# Shaping a minibinder against DsrE

The target is the sulfur reduction protein DsrE from Ignatzschineria. Its binding site combines a hydrophobic stretch of helix with polar side chains on neighbouring helices, strands and loops. The binder is a 79-residue helical miniprotein.

Target sequence: MSTHMFKLVIHISDLEKWQTVINNINNSVKGLRDSYTIHVVANVNAIQGYLDPKIREQITAINDPNIHFFACNNSLVGQNVTPEMLNPPTTPSKIEIVPVGIISIVEDQNNGFAYLKP

Starting binder: MSAIARFTREILERYWEKYSSQLSPKQRRAFRQDMEKLRKAFPNLKHLSLEIVEEMLEEELEQYIQNLKNGKVELEESQ

A model of the two together, with the target as the first chain:
């Protein structure tokens, strides 16, 4: 049997969908073995979820090296969110900044990631 | 040219036609340069509907145009 890595990119644009995304991540990893990568790419209003203490605490609690959270720089700049606001020096969880969120999604799909937008 | 490539090009030209007269020469140059990244990337998408592709592009372009007009996009200087 060939090994097959489960690769998923979750595109979140709606701030109100963060709880659904976090629940889906937590439930999905319970059923997964050891070969997965999940990218969460937030753009437009959803980047504000990274600044919400309740949402950020849940992201931190995931604490899984196979799960990566990204923010679109065009969205951050448009909403006056600086890198230091996104990732204060004491943060236990780092959100990665990408130049253009949808280009990062295209790159993931070229690398075999399935696409989900809740 | 693939259907996604053609569709991406049409959406980008629609936004150029709609907004270019509202932009300075430097802003128009930035728009062309930054949208070229989208034009090159999106033909590689597979297994997504044109409706999803359109939604992704329009969402980004509306945000980008506002950033450009509001002076939030770095403009290239000549060397």
């Amino acid at each position: 049997m060939s090994t097959h890595m489960f690769k998923l990119v979750i595109h979140i644009s709606d701030l109100e969908k963060w709880q659904t995304v976090i629940n889906n991540i937590n439930n999905s990893v319970k059923g997964l073995r050891d070969s997965y990568t999940i990218h969460v790419v937030a753009n437009v209003n959803a980047i504000q979820g990274y600044l919400d203490p309740k949402i950020r605490e849940q992201i931190t609690a995931i604490n899984d090296p196979n799960i990566h959270f990204f923010a679109c720089n065009n969205s951050l700049v448009g909403q006056n969110v600086t890198p230091e606001m996104l990732n204060p020096p004491t943060t236990p969880s780092k959100i990665e900044i990408v130049p253009v969120g949808i280009i990062s999604i295209v790159e993931d799909q070229n690398n075999g990631f399935a696409y989900l937008k809740p | 040219m693939s259907a996604i490539a053609r569709f991406t090009r049409e959406i980008l030209e629609r936004y150029w036609e709609k907004y270019s007269s509202q932009l300075s020469p430097k802003q128009r140059r930035a728009f062309r340069q930054d949208m070229e990244k989208l034009r090159k990337a999106f033909p590689n998408l597979k297994h997504l509907s044109l409706e999803i592709v359109e939604e992704m592009l329009e969402e980004e372009l509306e945000q980008y145009i506002q950033n450009l007009k509001n002076g939030k996009v770095e403009l290239e200087e000549s060397q």

At the outset, binder helices 2 and 3 cover target Ile102, Ile103 and Val106, while the loop between them meets target Gln109 and Tyr115. Helix 3 also reaches target Asn74, Ser75 and Lys117.

All structures and binding outcomes here are computed predictions, not measurements. Each mutant is built on the baseline, the best design so far, and its mutations carry forward only if it becomes the new baseline. Mutations are always in the binder.

## L38Y, M56V and E59V

Leu38 rests on target Ile102 and Ile103, and Met56 on target Ile102 and Ile105. Glu59 hydrogen-bonds to target Ser13 and Asn43 and forms a salt bridge with target Lys117. Is predicted binding gained or reduced with L38Y, M56V and E59V?

Greatly reduced. Tyr38 and Val56 still reach target Ile102, but Val59 makes no polar contacts. Altered hydrophobic packing and a greasy residue in polar surroundings may both contribute.

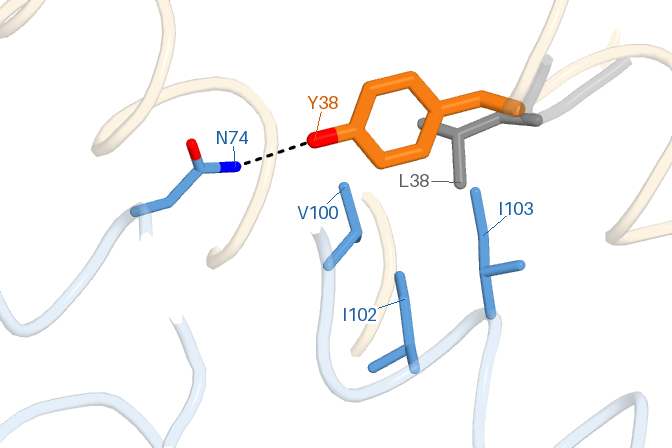
L38Y beside target Asn74, Val100, Ile102 and Ile103, with the old side chain gray, the new one orange and target residues blue. Throughout, dashed lines are the polar contacts of just the one model drawn; the description keeps to bonds found in a majority of the models.

## R14E and L48Q

Arg14, in helix 1, has no lasting target contact, while loop residue Leu48 lies against target Gln109 and Tyr115. Do R14E and L48Q weaken or strengthen modelled binding?

They strengthen it greatly, and this mutant becomes the baseline. Gln48 hydrogen-bonds to target Gln109, and binder Met56 shifts from target Ile105 to Tyr115. Pairing two amides plausibly helps, although Glu14, still away from the interface, could matter through charge or folding.

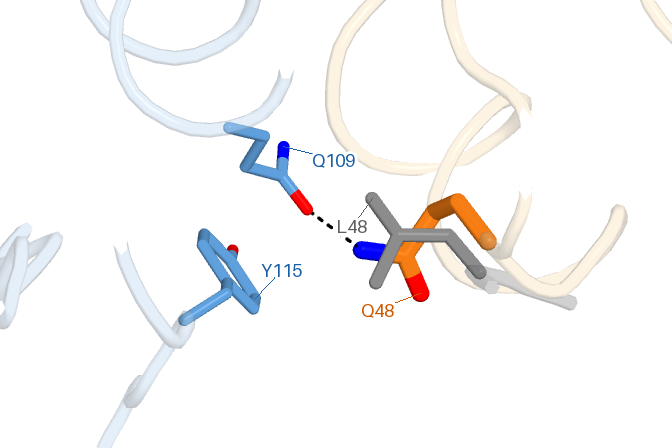
L48Q with target Gln109 and Tyr115.

## M35L, K37M and Q48L

In helix 2, Met35 stays off the target and Lys37 grazes target Ile103. Gln48 bonds to target Gln109. Would you expect M35L, K37M and Q48L to improve or spoil binding?

They are predicted to spoil it. Met37 packs against target Val100 and Ile103, and Leu48 against target Tyr115. The added hydrophobic contact may not repay the loss of polar side chains.

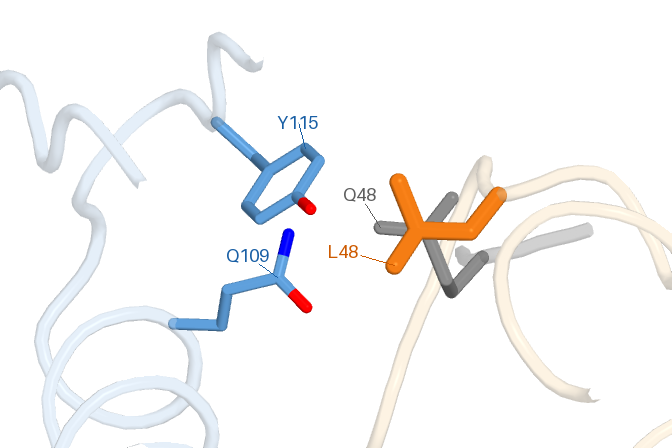
Q48L with target Gln109 and Tyr115.

## L45M and E59Q

Loop residue Leu45 touches target Val106 and Gln109, while Glu59 engages target Ser13, Asn43 and Lys117. Is computed binding gained or reduced with L45M and E59Q?

Neither; it is about the same, and the baseline stays. Met45 keeps the leucine's contacts. Gln59 retains target Ser13 and Val44 but loses the salt bridge, suggesting that this charge pair is dispensable.

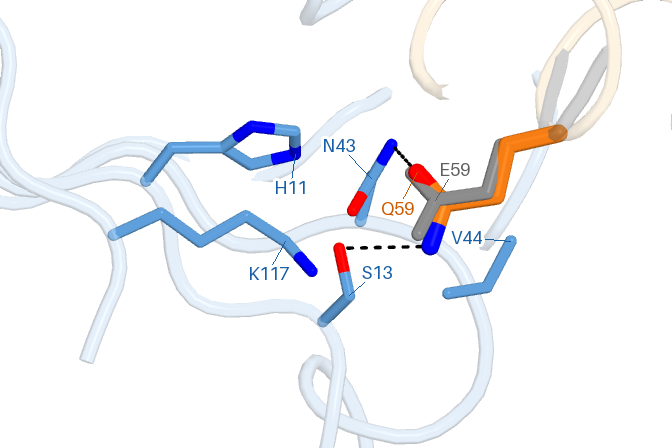
E59Q with target Ser13, Asn43, Val44 and Lys117.

## K26G and I52E

Lys26, in helix 2, makes no stable target contact. Ile52, in helix 3, leans on target Tyr115. Do K26G and I52E weaken or strengthen predicted binding?

They weaken it. Glu52 hardly reaches target Tyr115, and binder Met56 loses that ring too. A carboxylate is probably a poor partner for the aromatic surface, and glycine may also loosen helix 2.

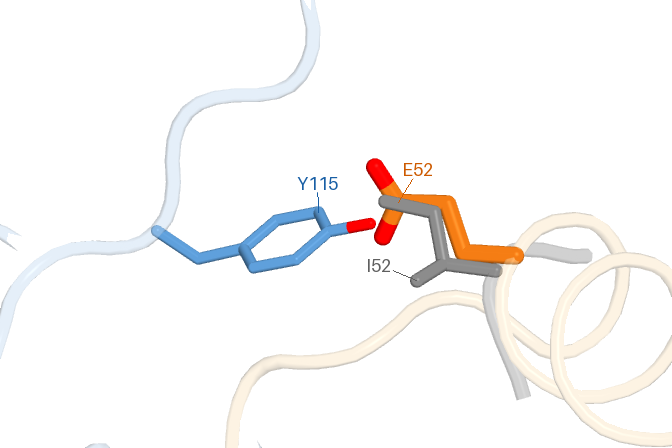
I52E with target Tyr115.

## F42M, I52F and N67T

Phe42 covers target Ile102 and Val106, Ile52 meets target Tyr115, and Asn67 hydrogen-bonds to the backbone of target Asn74. In the model, do F42M, I52F and N67T tend to improve or spoil binding?

They spoil it badly. The binder cannot be placed reliably, so there are no new contacts to read. Reshaping three contact points at once may be more than the interface can absorb.

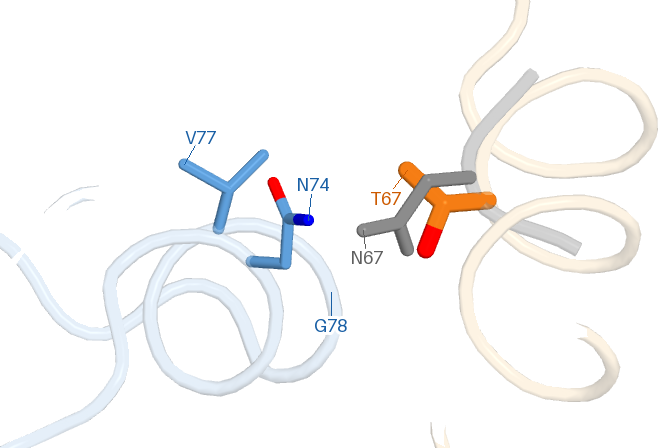
N67T laid onto the earlier design's pose, with target Asn74, Val77 and Gly78.

## Q63Y and Y64Q

In helix 3, Gln63 touches target Asn74 and hydrogen-bonds to target Ser75, while Tyr64 only brushes that asparagine. Is predicted binding gained or reduced with Q63Y and Y64Q?

Reduced. Tyr63 actually reaches further, bonding to target Gln79 and the backbone of target Ser75, while binder Lys72 loses its bond to target Gly78. The ring may disturb its neighbours, but the contacts do not clearly explain the decline.

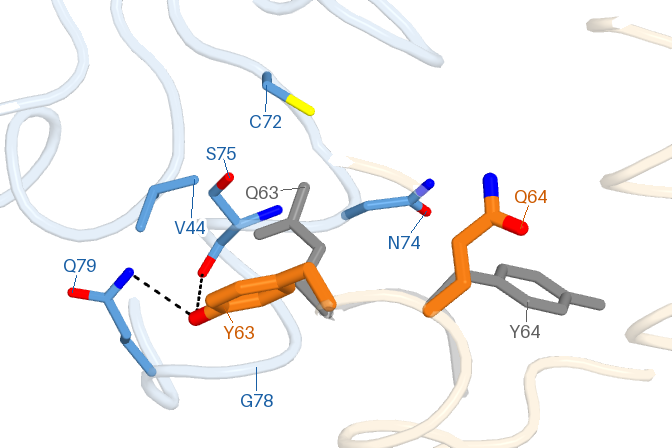
Q63Y and Y64Q with target Asn74, Ser75, Gly78 and Gln79.

## K37A, K46Y and N67D

Lys37 and Lys46 skim target Ile103 and Asn110, respectively, and Asn67 bonds to the backbone of target Asn74. Do K37A, K46Y and N67D weaken or strengthen computed binding?

They weaken it sharply, leaving no dependable pose. Aspartate cannot donate a side-chain hydrogen bond as asparagine does, which is one possible cause. Removing two positive charges is another.

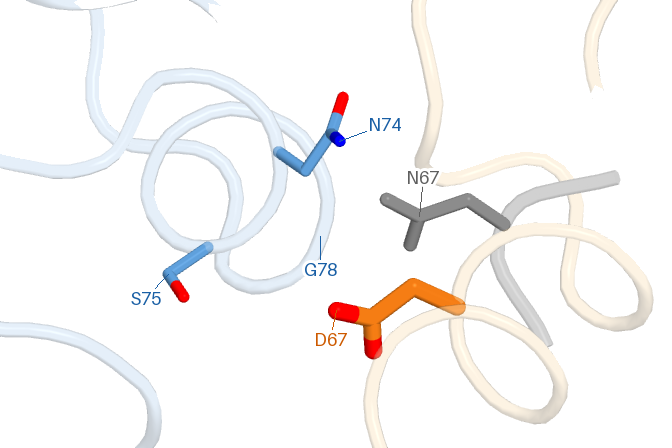
N67D with target Asn74, Ser75 and Gly78.

## Q48I, M56V and L57I

Gln48 bonds to target Gln109, Met56 spans target Ile102 and Tyr115, and Leu57 just reaches target Ile102. Are Q48I, M56V and L57I expected to improve or spoil binding?

The prediction is far worse, with no trustworthy bound arrangement. Valine lacks methionine's reach, and adjacent beta-branched residues may destabilize helix 3.

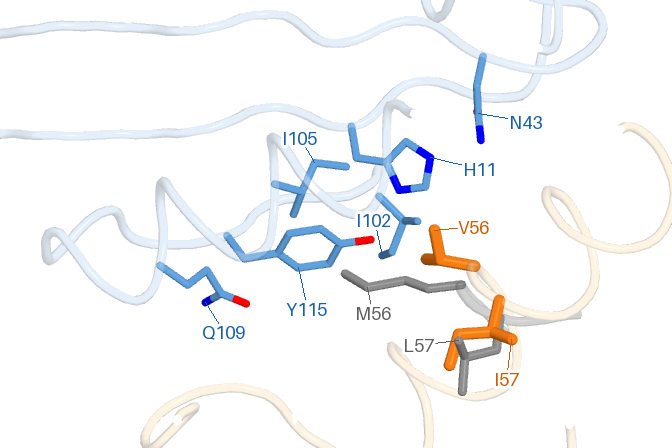
M56V and L57I with target His11, Ile102, Ile105 and Tyr115.

## M56W, Q63H and Y64Q

Met56 lies against target Ile102 and Tyr115, Gln63 bonds to target Ser75, and Tyr64 grazes target Asn74. Is modelled binding gained or reduced with M56W, Q63H and Y64Q?

Greatly reduced. Trp56 adds target Ile105 and Val106 and a hydrogen bond to target Tyr115. However, His63 lacks the bond to target Ser75, and binder Leu45 loses target Gln109. The bulky indole may gain its contacts at the expense of the overall fit.

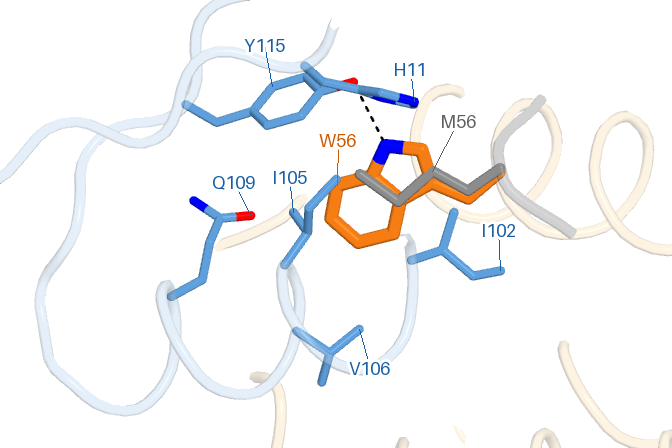
M56W with target Ile102, Ile105, Val106 and Tyr115.

## K37Q, L57F and Q63R

Lys37 and Leu57 lightly touch target Ile103 and Ile102, respectively, while Gln63 sits against target Asn74 and Ser75. Do K37Q, L57F and Q63R weaken or strengthen predicted binding?

They weaken it severely, and no convincing complex emerges. The larger side chains at binder positions 57 and 63 might crowd the interface, though there are no contacts to confirm it.

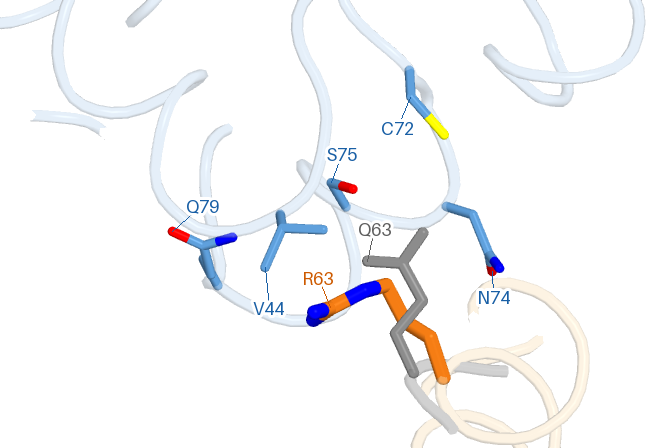
Q63R with target Val44, Asn74, Ser75 and Gln79.

## K37L and Q48L

Lys37 sits at the edge of target Ile103, and Gln48 pairs with target Gln109. Do K37L and Q48L tend to improve or spoil computed binding?

They spoil it by a wide margin. Leu37 gains no packing, Leu48 turns to target Tyr115, and binder Leu45 loses target Gln109. Leucine again looks less suitable at binder position 48, but both reversions also replace Lys37, so the effects cannot be separated.

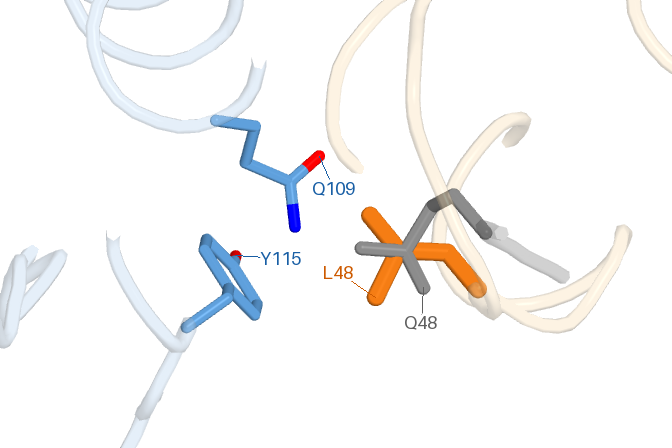
Q48L with target Gln109 and Tyr115.

## F42A and Q63F

Phe42 rests on target Ile102 and Val106, and Gln63 hydrogen-bonds to target Ser75. Is predicted binding gained or reduced with F42A and Q63F?

Greatly reduced, and the binder's placement becomes uncertain. Alanine probably leaves the hydrophobic patch poorly covered, while phenylalanine cannot replace glutamine's hydrogen bond.

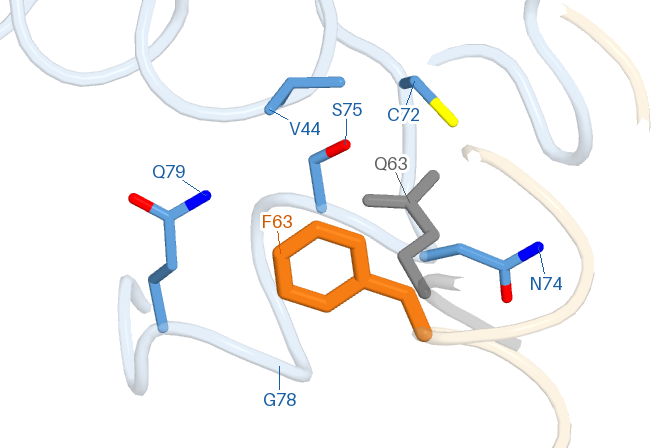
Q63F with target Asn74, Ser75, Gly78 and Gln79.

## K37M, N44H and N67Q

Lys37 and Asn44 make glancing contact with target Ile103 and Asn110, respectively. Asn67 holds the backbone of target Asn74. Do K37M, N44H and N67Q weaken or strengthen modelled binding?

They weaken it greatly, even though Met37 adds packing and His44 gains a backbone hydrogen bond with target Asn110. Gln67 moves to target Gly78, binder Gln63 loses target Asn74, and binder Lys72 loses target Val77. The longer amide may upset this end of the interface.

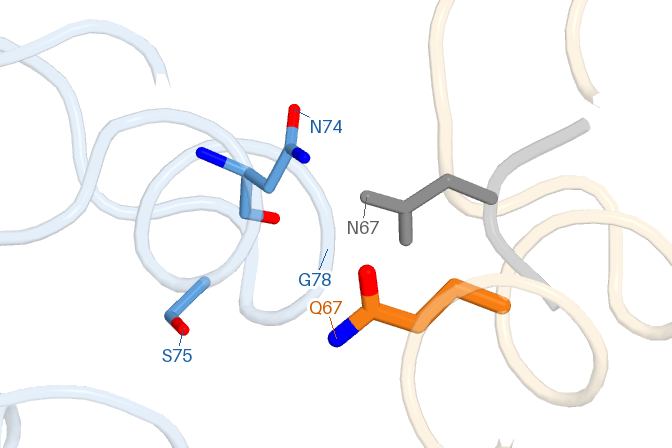
N67Q with target Asn74, Ser75 and Gly78.

## L45Y and E59G

Leu45 contacts target Val106 and Gln109, and Glu59 faces target Ser13, Asn43 and Lys117. Would you expect L45Y and E59G to improve or spoil binding?

They are predicted to spoil it. Tyr45 keeps the packing and adds a hydrogen bond to target Gln109, but Gly59 merely skims target Val44. Glycine offers no polar side chain and may make helix 3 less stable.

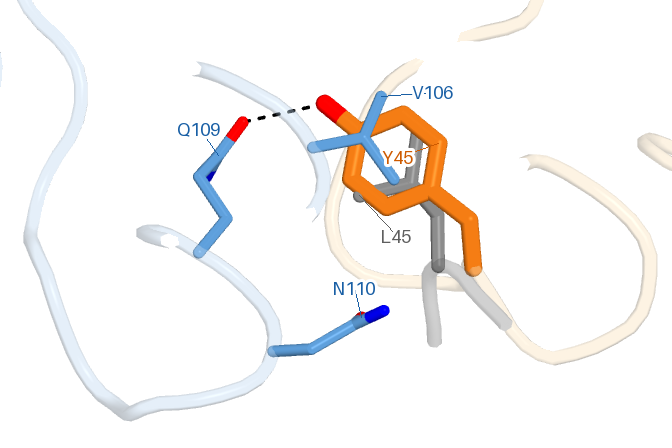
L45Y with target Val106, Gln109 and Asn110.

## K37I, F42W and E59A

Lys37 brushes target Ile103, Phe42 covers target Ile102 and Val106, and Glu59 bonds to target Ser13, Asn43 and Lys117. Is computed binding gained or reduced with K37I, F42W and E59A?

Sharply reduced, with no reliable pose. Tryptophan may be too large for the phenylalanine's place, though either accompanying mutation could also be responsible.

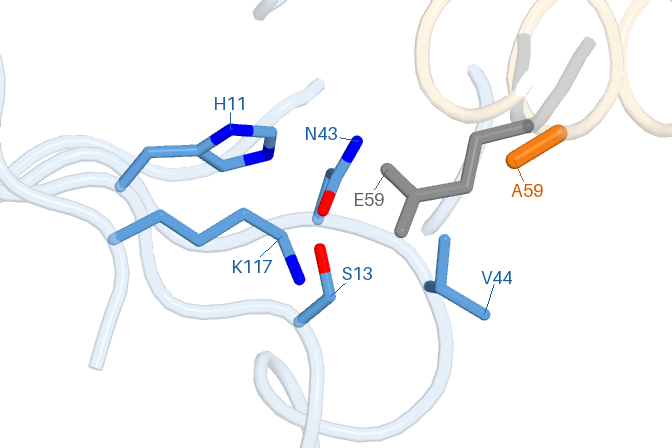
E59A with target Ser13, Asn43, Val44 and Lys117.

## D34H, N44R and E59D

In helix 2, Asp34 has no persistent target contact and Asn44 grazes target Asn110. Glu59 links target Ser13, Asn43 and Lys117. Do D34H, N44R and E59D weaken or strengthen predicted binding?

They strengthen it, and this mutant becomes the baseline. His34 packs against target Val100, and Arg44 lightly touches target Val106, Glu107 and Asn110. The shorter Asp59 gives up the glutamate's hydrogen bonds and salt bridge, and binder Gln48 loses its bond to target Gln109, so none of these appears essential. The new packing, or a positive charge near target Glu107, may explain the gain, but no mutation is tested alone.

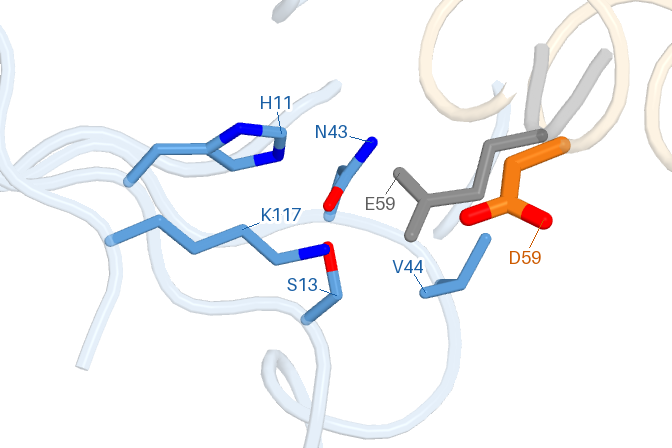
E59D with target Ser13, Asn43, Val44 and Lys117.

## F42N, Q63H and K72I

Phe42 lies on target Ile102 and Val106, and Gln63 bonds to target Ser75. Loop residue Lys72 rests on target Val77 and bonds to target Gly78 and Asn80. Do F42N, Q63H and K72I tend to improve or spoil modelled binding?

They spoil it severely, and the binder finds no credible position. Asparagine is probably too small and polar for the hydrophobic patch, and isoleucine cannot make lysine's side-chain hydrogen bonds.

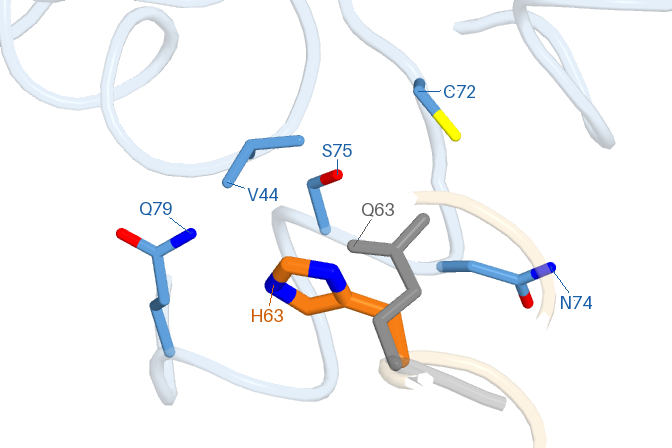
Q63H with target Val44, Asn74, Ser75 and Gln79.

## The resulting design

The best design carries R14E, D34H, N44R, L48Q and E59D, and its predicted binding is far better than that of the starting binder.

Final binder: MSAIARFTREILEEYWEKYSSQLSPKQRRAFRQHMEKLRKAFPRLKHQSLEIVEEMLEDELEQYIQNLKNGKVELEESQ

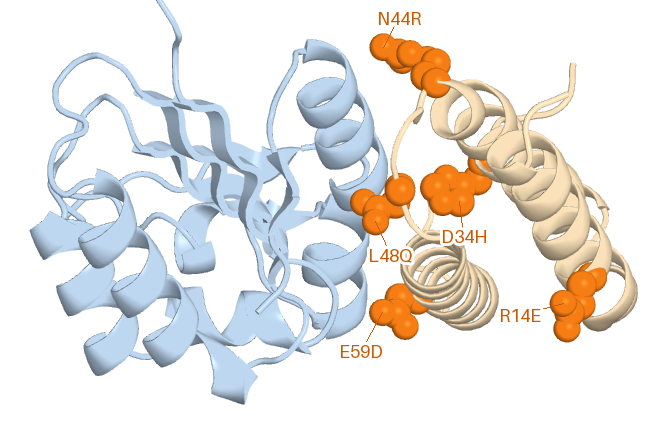
The whole final complex, with the target pale blue, the binder pale orange and side chains that differ from the start as orange spheres.

## What DsrE wants from a binder

Because every mutant combines mutations, preferences at single positions are inferences. The predictions favor a hydrophobic centre: binder Leu38, Ala41, Phe42 and Leu45 over target Ile102, Ile103 and Val106, with binder Ile52 and the long, flexible Met56 against target Tyr115. Every mutant replacing Phe42 or Met56 fares far worse, whether the replacement is larger or smaller.

Around target Asn74 to Asn80, the predictions favor polar side chains of the right length: binder Gln63, Asn67 and Lys72, alongside Glu60, which is never varied. At the rim, they favor binder His34 and Arg44 in combination with Asp59, and Gln48 together with the non-contacting Glu14. Binder position 59 appears to suit a polar residue, with or without a salt bridge.

The changes to avoid are those that recur in mutants with weaker predicted binding: resizing the hydrophobic centre, replacing the amides at binder positions 63 and 67, stripping polarity from 48 or 59, and trading away Lys37. Extra contacts alone are a poor guide, since several mutants gain them and are still predicted to bind less well.